# Mutations in a minibinder against a Burkholderiaceae Fis family regulator

## The starting design

The starting design was a 63-residue minibinder that laid two helices and their connecting loop against a Fis family transcriptional regulator from Burkholderiaceae. All structures and effects on binding were computed with a model, and none was measured.

Target sequence, possibly a single domain of the protein: MTRDMLLPLPATIWRRRSLEHHLALAALRSGNCNIELIGRLFRTVYLAYFIHETLSARRSLRPFLICEAALHAIAACIKAAGDWSLSEADGRALEHVLSLHDEQLSTLPSHRIAQADEQLNIFLATDALSPIAPDDDHDT

Starting binder sequence: NPRNLTRRERERQELRDRLFMEIFDDVVDEGEEEFPGLSGAQLAAIQPKKFARRVKALDEALG

Backbone model:
């Protein structure tokens, strides 16, 4: 078992994760999703968010908030057996966050990914609906 | 009304959801295996058609 947490994830591992989330978005754009696929996209967006927060606390959260809102809306429609669609703007926001996550996975030390995974698991064990609190207290 | 699904309808939906995700994972594995040099974004131009065809076949089989 490798313990080299100072290196990025092995390329085979992060490339597979990249394949998963890009296919998930493409499936969503083509109208092929279920609640479990949306859940995988939620986890990817939130993992990218947790990693992003460790790198800079003052960077914009807008792309993550757009993605979260889009996935919530689609999940709600799926649960209600209603029609849903992904706007072009929401699709671009998802693509942006997934591409950011590709860079995170391929360039950051694996311990940073593991730390973010732990933060995500902690969040998932709560009753909270979002780890991304709306920023009511802007830098004013 | 999805809130009032019968036991049979819930079980069928759970089966469909499980098989849907198995198809998804199979298509990911096949893309990685068949096209090891392509990025996820490049595969996202190829693999979605395969995925859509298999989902359609799943729904026809369950219909």
């Amino acid at each position: 078992m490798t313990r080299d947490m100072l290196l990025p994830l092995p390329a085979t591992i992060w490339r597979r994760r990249s394949l998963e989330h890009h296919l998930a978005l493409a499936a969503l754009r083509s109208g092929n999703c279920n609640i479990e696929l949306i859940g995988r996209l939620f986890r990817t967006v939130y993992l990218a968010y947790f990693i992003h927060e460790t790198l800079s606390a003052r960077r914009s959260l807008r792309p993550f908030l757009i993605c979260e809102a889009a996935l919530h809306a689609i999940a709600a429609c799926i649960k209600a057996a209603g029609d849903w669609s992904l706007s072009e703007a929401d699709g671009r926001a998802l693509e942006h966050v997934l591409s950011l996550h590709d860079e995170q996975l391929s360039t950051l030390p694996s311990h940073r990914i593991a730390q973010a995974d732990e933060q995500l698991n902690i969040f998932l064990a709560t009753d909270a609906l979002s780890p991304i609190a709306p920023d009511d207290d802007h830098d004013t | 009304n999805p809130r009032n699904l019968t036991r049979r309808e819930r079980e069928r939906q759970e089966l469909r959801d499980r098989l849907f995700m198995e198809i998804f994972d199979d298509v990911v594995d096949e893309g990685e295996e068949e096209f090891p040099g392509l990025s996820g974004a490049q595969l996202a131009a190829i693999q979605p058609k395969k995925f859509a065809r298999r989902v359609k076949a799943l729904d026809e089989a369950l219909g």

The site centered on a target helix running through R15 to S30, where L19, L23, A24, A26 and A27 formed a nonpolar strip. Binder helix 1 met this strip with F24, V27 and V28, and helix 2 met it with L43, P48 and F51. At one end, binder F20 rested on the target loop of N32, C33 and N34. At the other, binder D29 and E32 formed salt bridges with target R16, and the backbone of the binder loop hydrogen-bonded to target R15. Binder M21 and D25 reached a neighboring helical stretch of the target carrying E36, L37 and R40.

Each mutant was made from the best design so far, called the reference, and compared with it.

## Helix 1 over the nonpolar strip

The F24H mutant came out behind in the prediction. Phenylalanine had lain against target E20, L23, A24 and L37. Histidine still touched E20, L23 and L37 and hydrogen-bonded to the backbone of A24, while binder A41 gained contact with target H22. The smaller, more polar ring probably suited this largely nonpolar patch less well, despite the hydrogen bond.

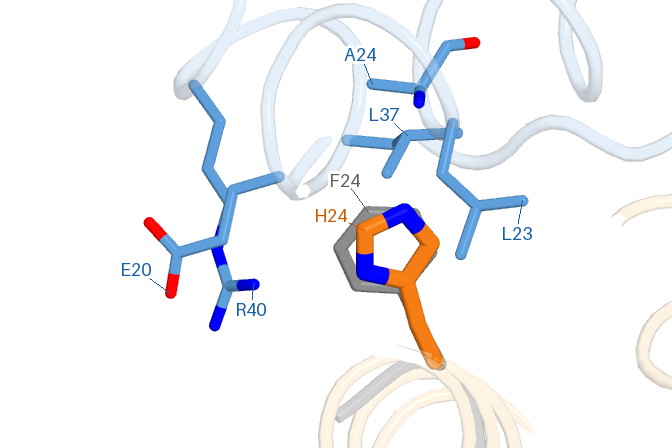
F24H, with the old side chain in gray, the new one in orange, and target E20, L23, A24, L37 and R40 in blue. Only one of the repeated predictions is pictured each time, with dashes for its possible hydrogen bonds; some don't hold up in repeat predictions, and the text doesn't count them.

V27Y was disfavored by the calculation. Valine had sat against target L23, whereas tyrosine only grazed L19 and L23. Binder E32 also lost its salt bridge with target R16, and binder P48 lost contact with target L23. The ring may have been too bulky for the space that valine filled, disturbing the fit of both helices.

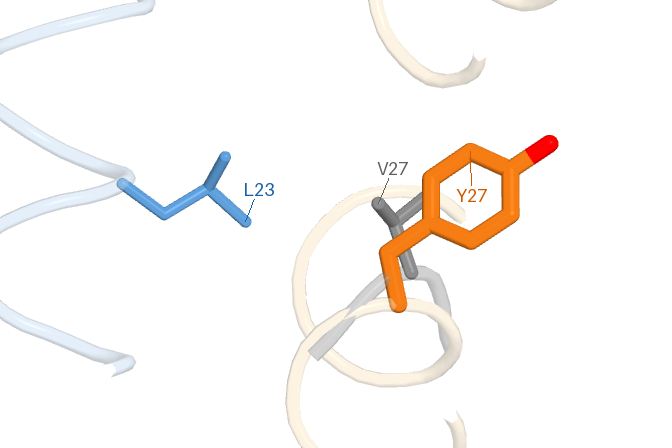
V27Y beside target L23.

With F24Y, predicted affinity rose, and the mutant became the reference. Tyrosine kept the contacts with target E20, L23, A24 and L37 and added a hydrogen bond to the backbone of E20. Binder A41 again met target H22, but it had also done so in the disfavored histidine mutant. The likelier source of the gain was a hydroxyl added without giving up the six-membered ring.

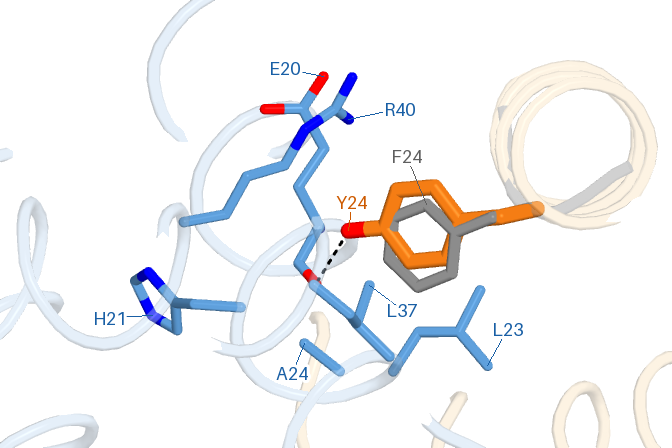
F24Y among target E20, H21, L23, A24, L37 and R40.

## Around the target loop at N32

V55Y, in helix 2, was predicted to destabilize the complex greatly. Both valine and tyrosine made only glancing contact with target N32, so the contacts did not explain the loss. V55 was retained.

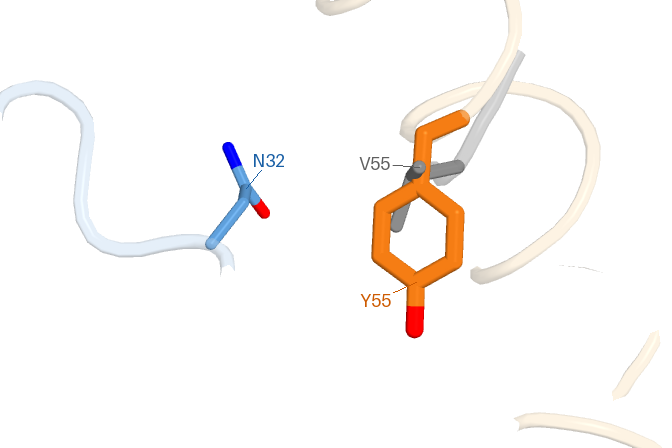
V55Y near target N32.

Predicted affinity fell sharply with F20N, in helix 1. Phenylalanine had covered target N32, C33, N34 and L37, but asparagine only brushed N32 and N34. Although the loop offered polar partners, the short amide apparently could not reach far enough to replace the lost packing.

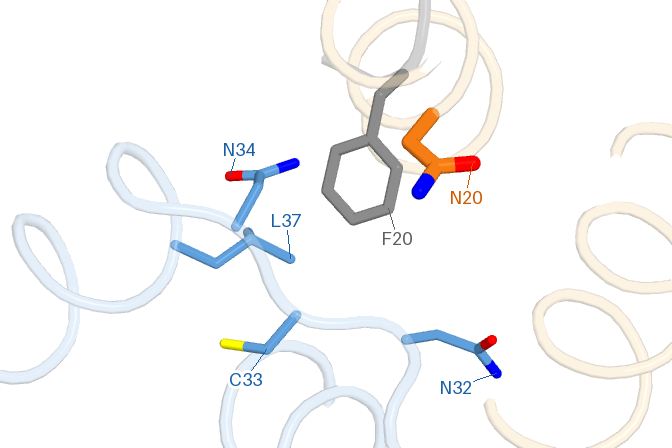
F20N with target N32, C33, N34 and L37.

## Near target H22 and R16

A41H, in helix 2, was predicted to be harmless, with no real gain. Alanine had rested against target H22, while histidine only skimmed S18, H22 and E95. New contacts appeared between binder P2 and target A80, binder Y24 and target R40, and binder Q47 and target L19. These shifts brought no net benefit, and the reference kept A41.

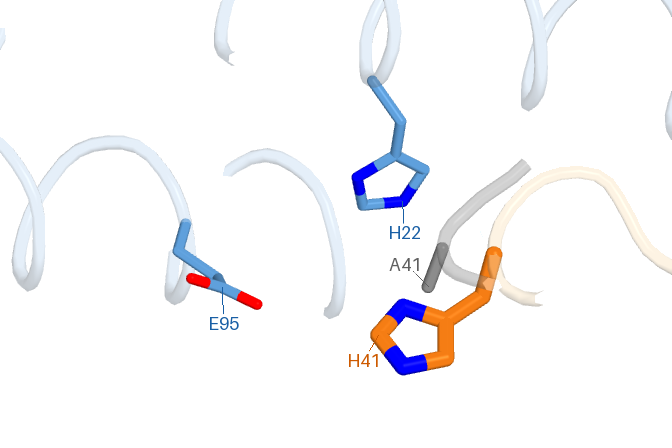
A41H beside target H22 and E95.

The calculation favored E32L, in helix 1, and the mutation was carried forward with Y24. Glutamate had lain along target R16 and formed a salt bridge with it. Leucine gave up that charge pair but contacted target R15, R16 and L19. In the binder loop, F35 gained a backbone hydrogen bond to target R15, and L38 regained the one it had made in the starting design.

An arginine has a nonpolar stem beneath its charged tip, and exposed salt bridges often contribute little because water competes for both partners. Leucine plausibly did better by covering those stems together with target L19, perhaps also helping the binder loop to settle.

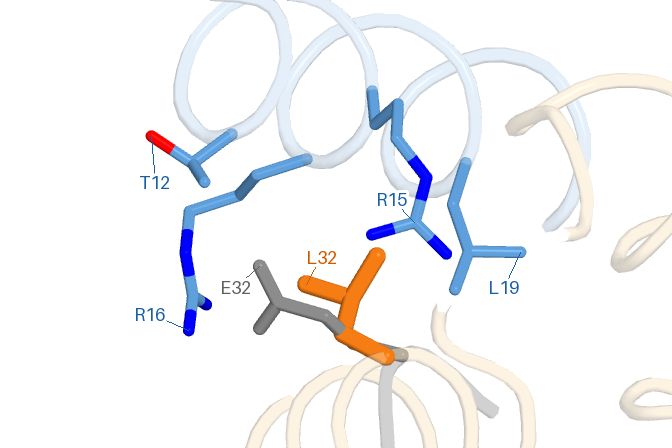
E32L with target T12, R15, R16 and L19.

## The flank by target A27 and N32

F20M left predicted affinity about where it was, and the reference stood. Methionine kept the contacts with target N32, C33 and N34 but not L37. Binder V55 came against target N32, and binder M21 lost contact with target R40. Unlike asparagine, a long, flexible, nonpolar chain seemed able to stand in for the ring.

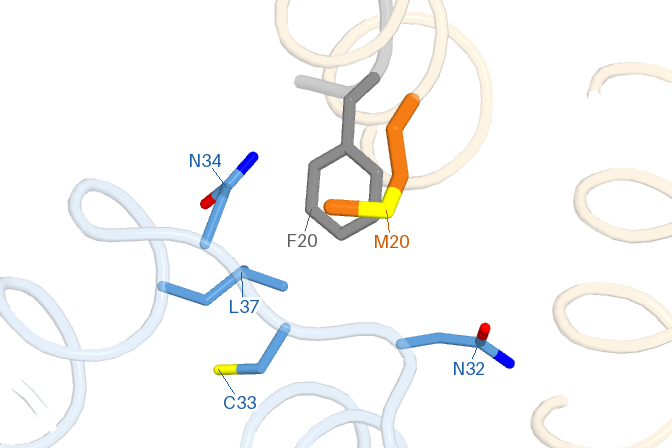
F20M against target N32, C33, N34 and L37.

F51V, in helix 2, was predicted to be harmful. Phenylalanine had reached target A27, whereas valine touched target L23 instead, as binder A44 now also did. A small residue such as alanine leaves room for a large partner, and further contact with the already covered L23 probably did not make up for leaving A27.

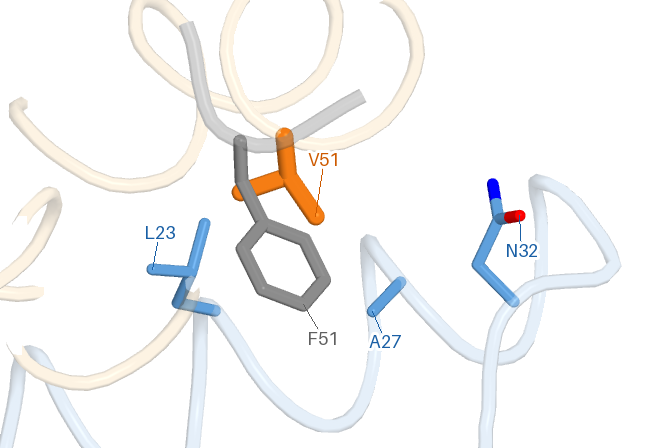
F51V with target L23, A27 and N32.

## The periphery and the center

P2W, in the binder's N-terminal loop, made no appreciable difference to the prediction and was not kept. Neither proline nor tryptophan held a consistent contact with the target, so the large ring presumably had nothing to bury itself against.

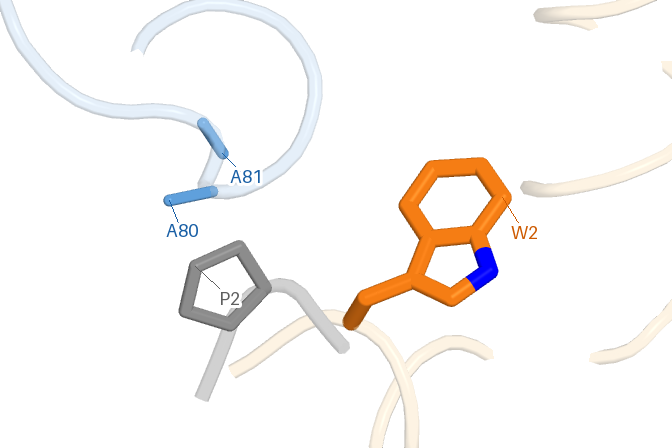
P2W with target A80 and A81.

Y24V came out behind the reference in the prediction. Valine retained contact with target L37 but lost E20, L23 and A24, along with the backbone hydrogen bond. On helix 2, binder P48 also lost its contacts with target L23 and A26. Taken with the other variants at position 24, this suggested that the site needed a large, mostly nonpolar ring, and that a hydrogen bond paid off when added to one.

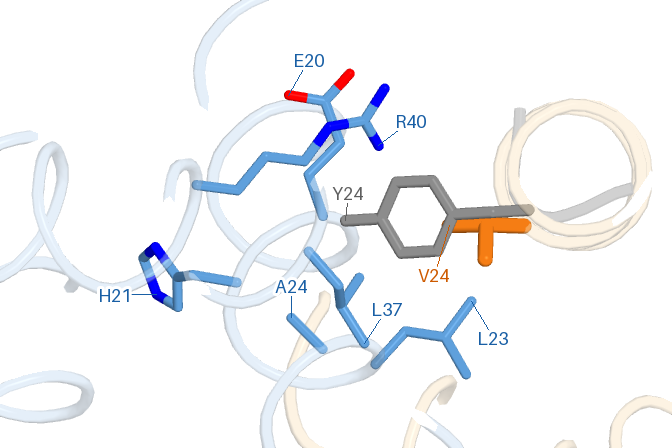
Y24V among target E20, H21, L23, A24, L37 and R40.

The calculation was indifferent to F35W, in the loop between the binder helices, and F35 stayed. Both residues hydrogen-bonded to target R15 through the backbone. That bond did not involve the side chain, which likely explained why one aromatic residue served as well as the other.

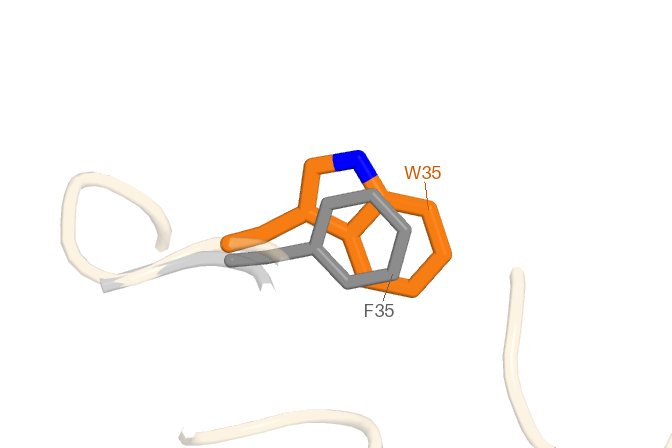
F35W, with no target residue close enough to be drawn.

A41G was predicted to be neutral and was not adopted. In this reference, alanine lay only at the fringe of target S18, H22 and D102, and glycine was similarly loose beside S18 and H22. With both a larger and a smaller residue tolerated, position 41 appeared to contribute little.

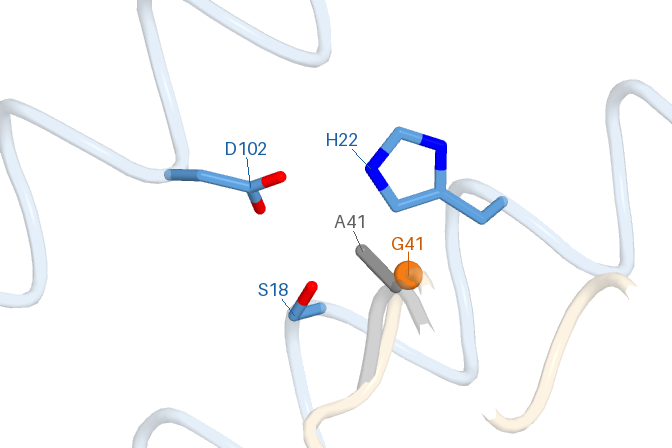
A41G near target S18, H22 and D102.

## From the target loop along the central helix

F20R came out level with the reference in the prediction, so F20 remained. Arginine replaced the ring's packing against target N32, C33, N34 and L37 with hydrogen bonds to the backbone of N32 and C33. Phenylalanine, methionine and arginine differ in chemistry but all extend farther than asparagine, which pointed to reach as the main requirement here.

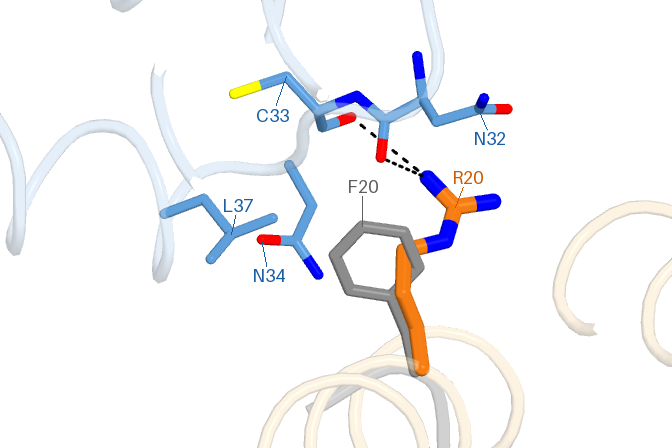
F20R beside target N32, C33, N34 and L37.

P48I, in helix 2, was predicted to stabilize the complex and joined Y24 and L32 in the reference. Isoleucine kept proline's contacts with target L23 and A26 and extended to A27, while binder A44 gained contact with target L23. The branched chain probably covered the nonpolar strip more fully. Replacing proline also restores a backbone NH and may have eased the helix, but the mutant could not separate these effects.

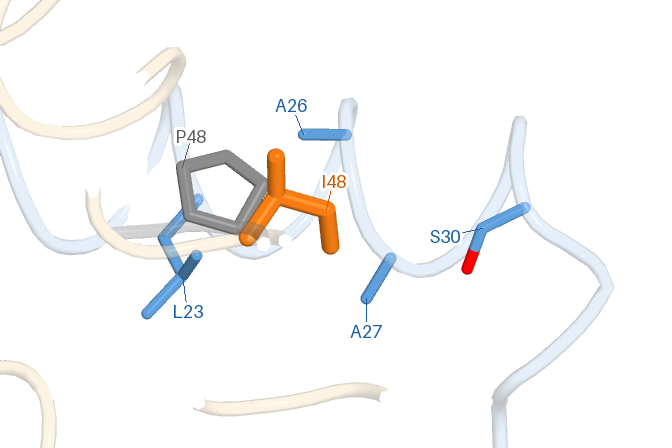
P48I with target L23, A26, A27 and S30.

Predicted affinity hardly moved with D29Q, in helix 1, and the reference kept D29. The salt bridge with target R16 became a hydrogen bond to the same residue, suggesting that a neutral polar partner was enough at this position.

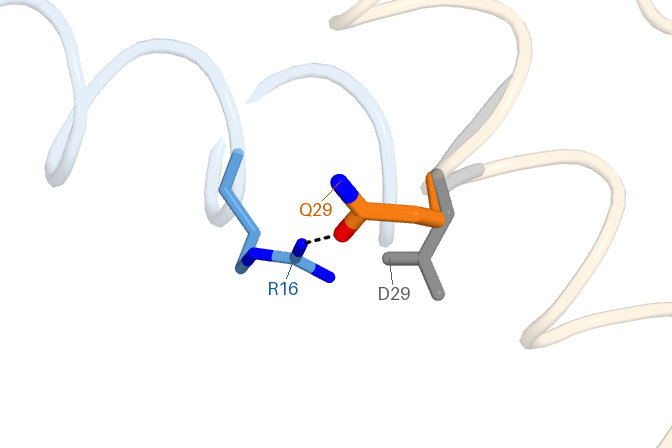
D29Q beside target R16.

## The whole interface

The best design combined F24Y, E32L and P48I. It came out far ahead of the starting design in the prediction, and its interface was modelled with confidence.

Final binder sequence: NPRNLTRRERERQELRDRLFMEIYDDVVDEGLEEFPGLSGAQLAAIQIKKFARRVKALDEALG

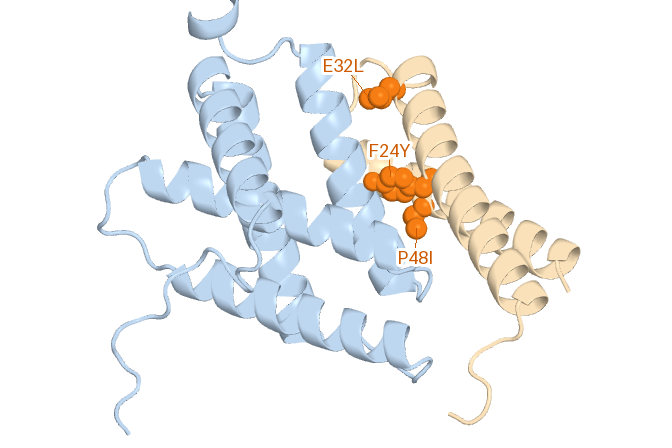
The whole final complex, with the target in pale blue, the binder in pale orange and the side chains changed from the start as orange spheres.

The predictions favored a binder that covered the target's nonpolar strip with well-fitted side chains. On the binder, that meant a large aromatic ring at position 24, best as a tyrosine bonding to the backbone of target E20, and aliphatic residues at 32 and 48, with leucine against the target's arginine stems and isoleucine across target L23, A26 and A27. They also favored keeping a compact valine at 27 and a phenylalanine at 51. Position 20 needed enough length to engage the target loop, whether by packing or by hydrogen bonds. Position 29 accepted either a charged or a neutral polar partner for target R16, and the binder loop held target R15 through its backbone.

The changes tried at binder positions 2, 35 and 41 made little predicted difference. What the calculation disfavored was a short polar residue at 20, a smaller side chain at 24 or 51, and a bulky tyrosine in place of valine at 27 or 55.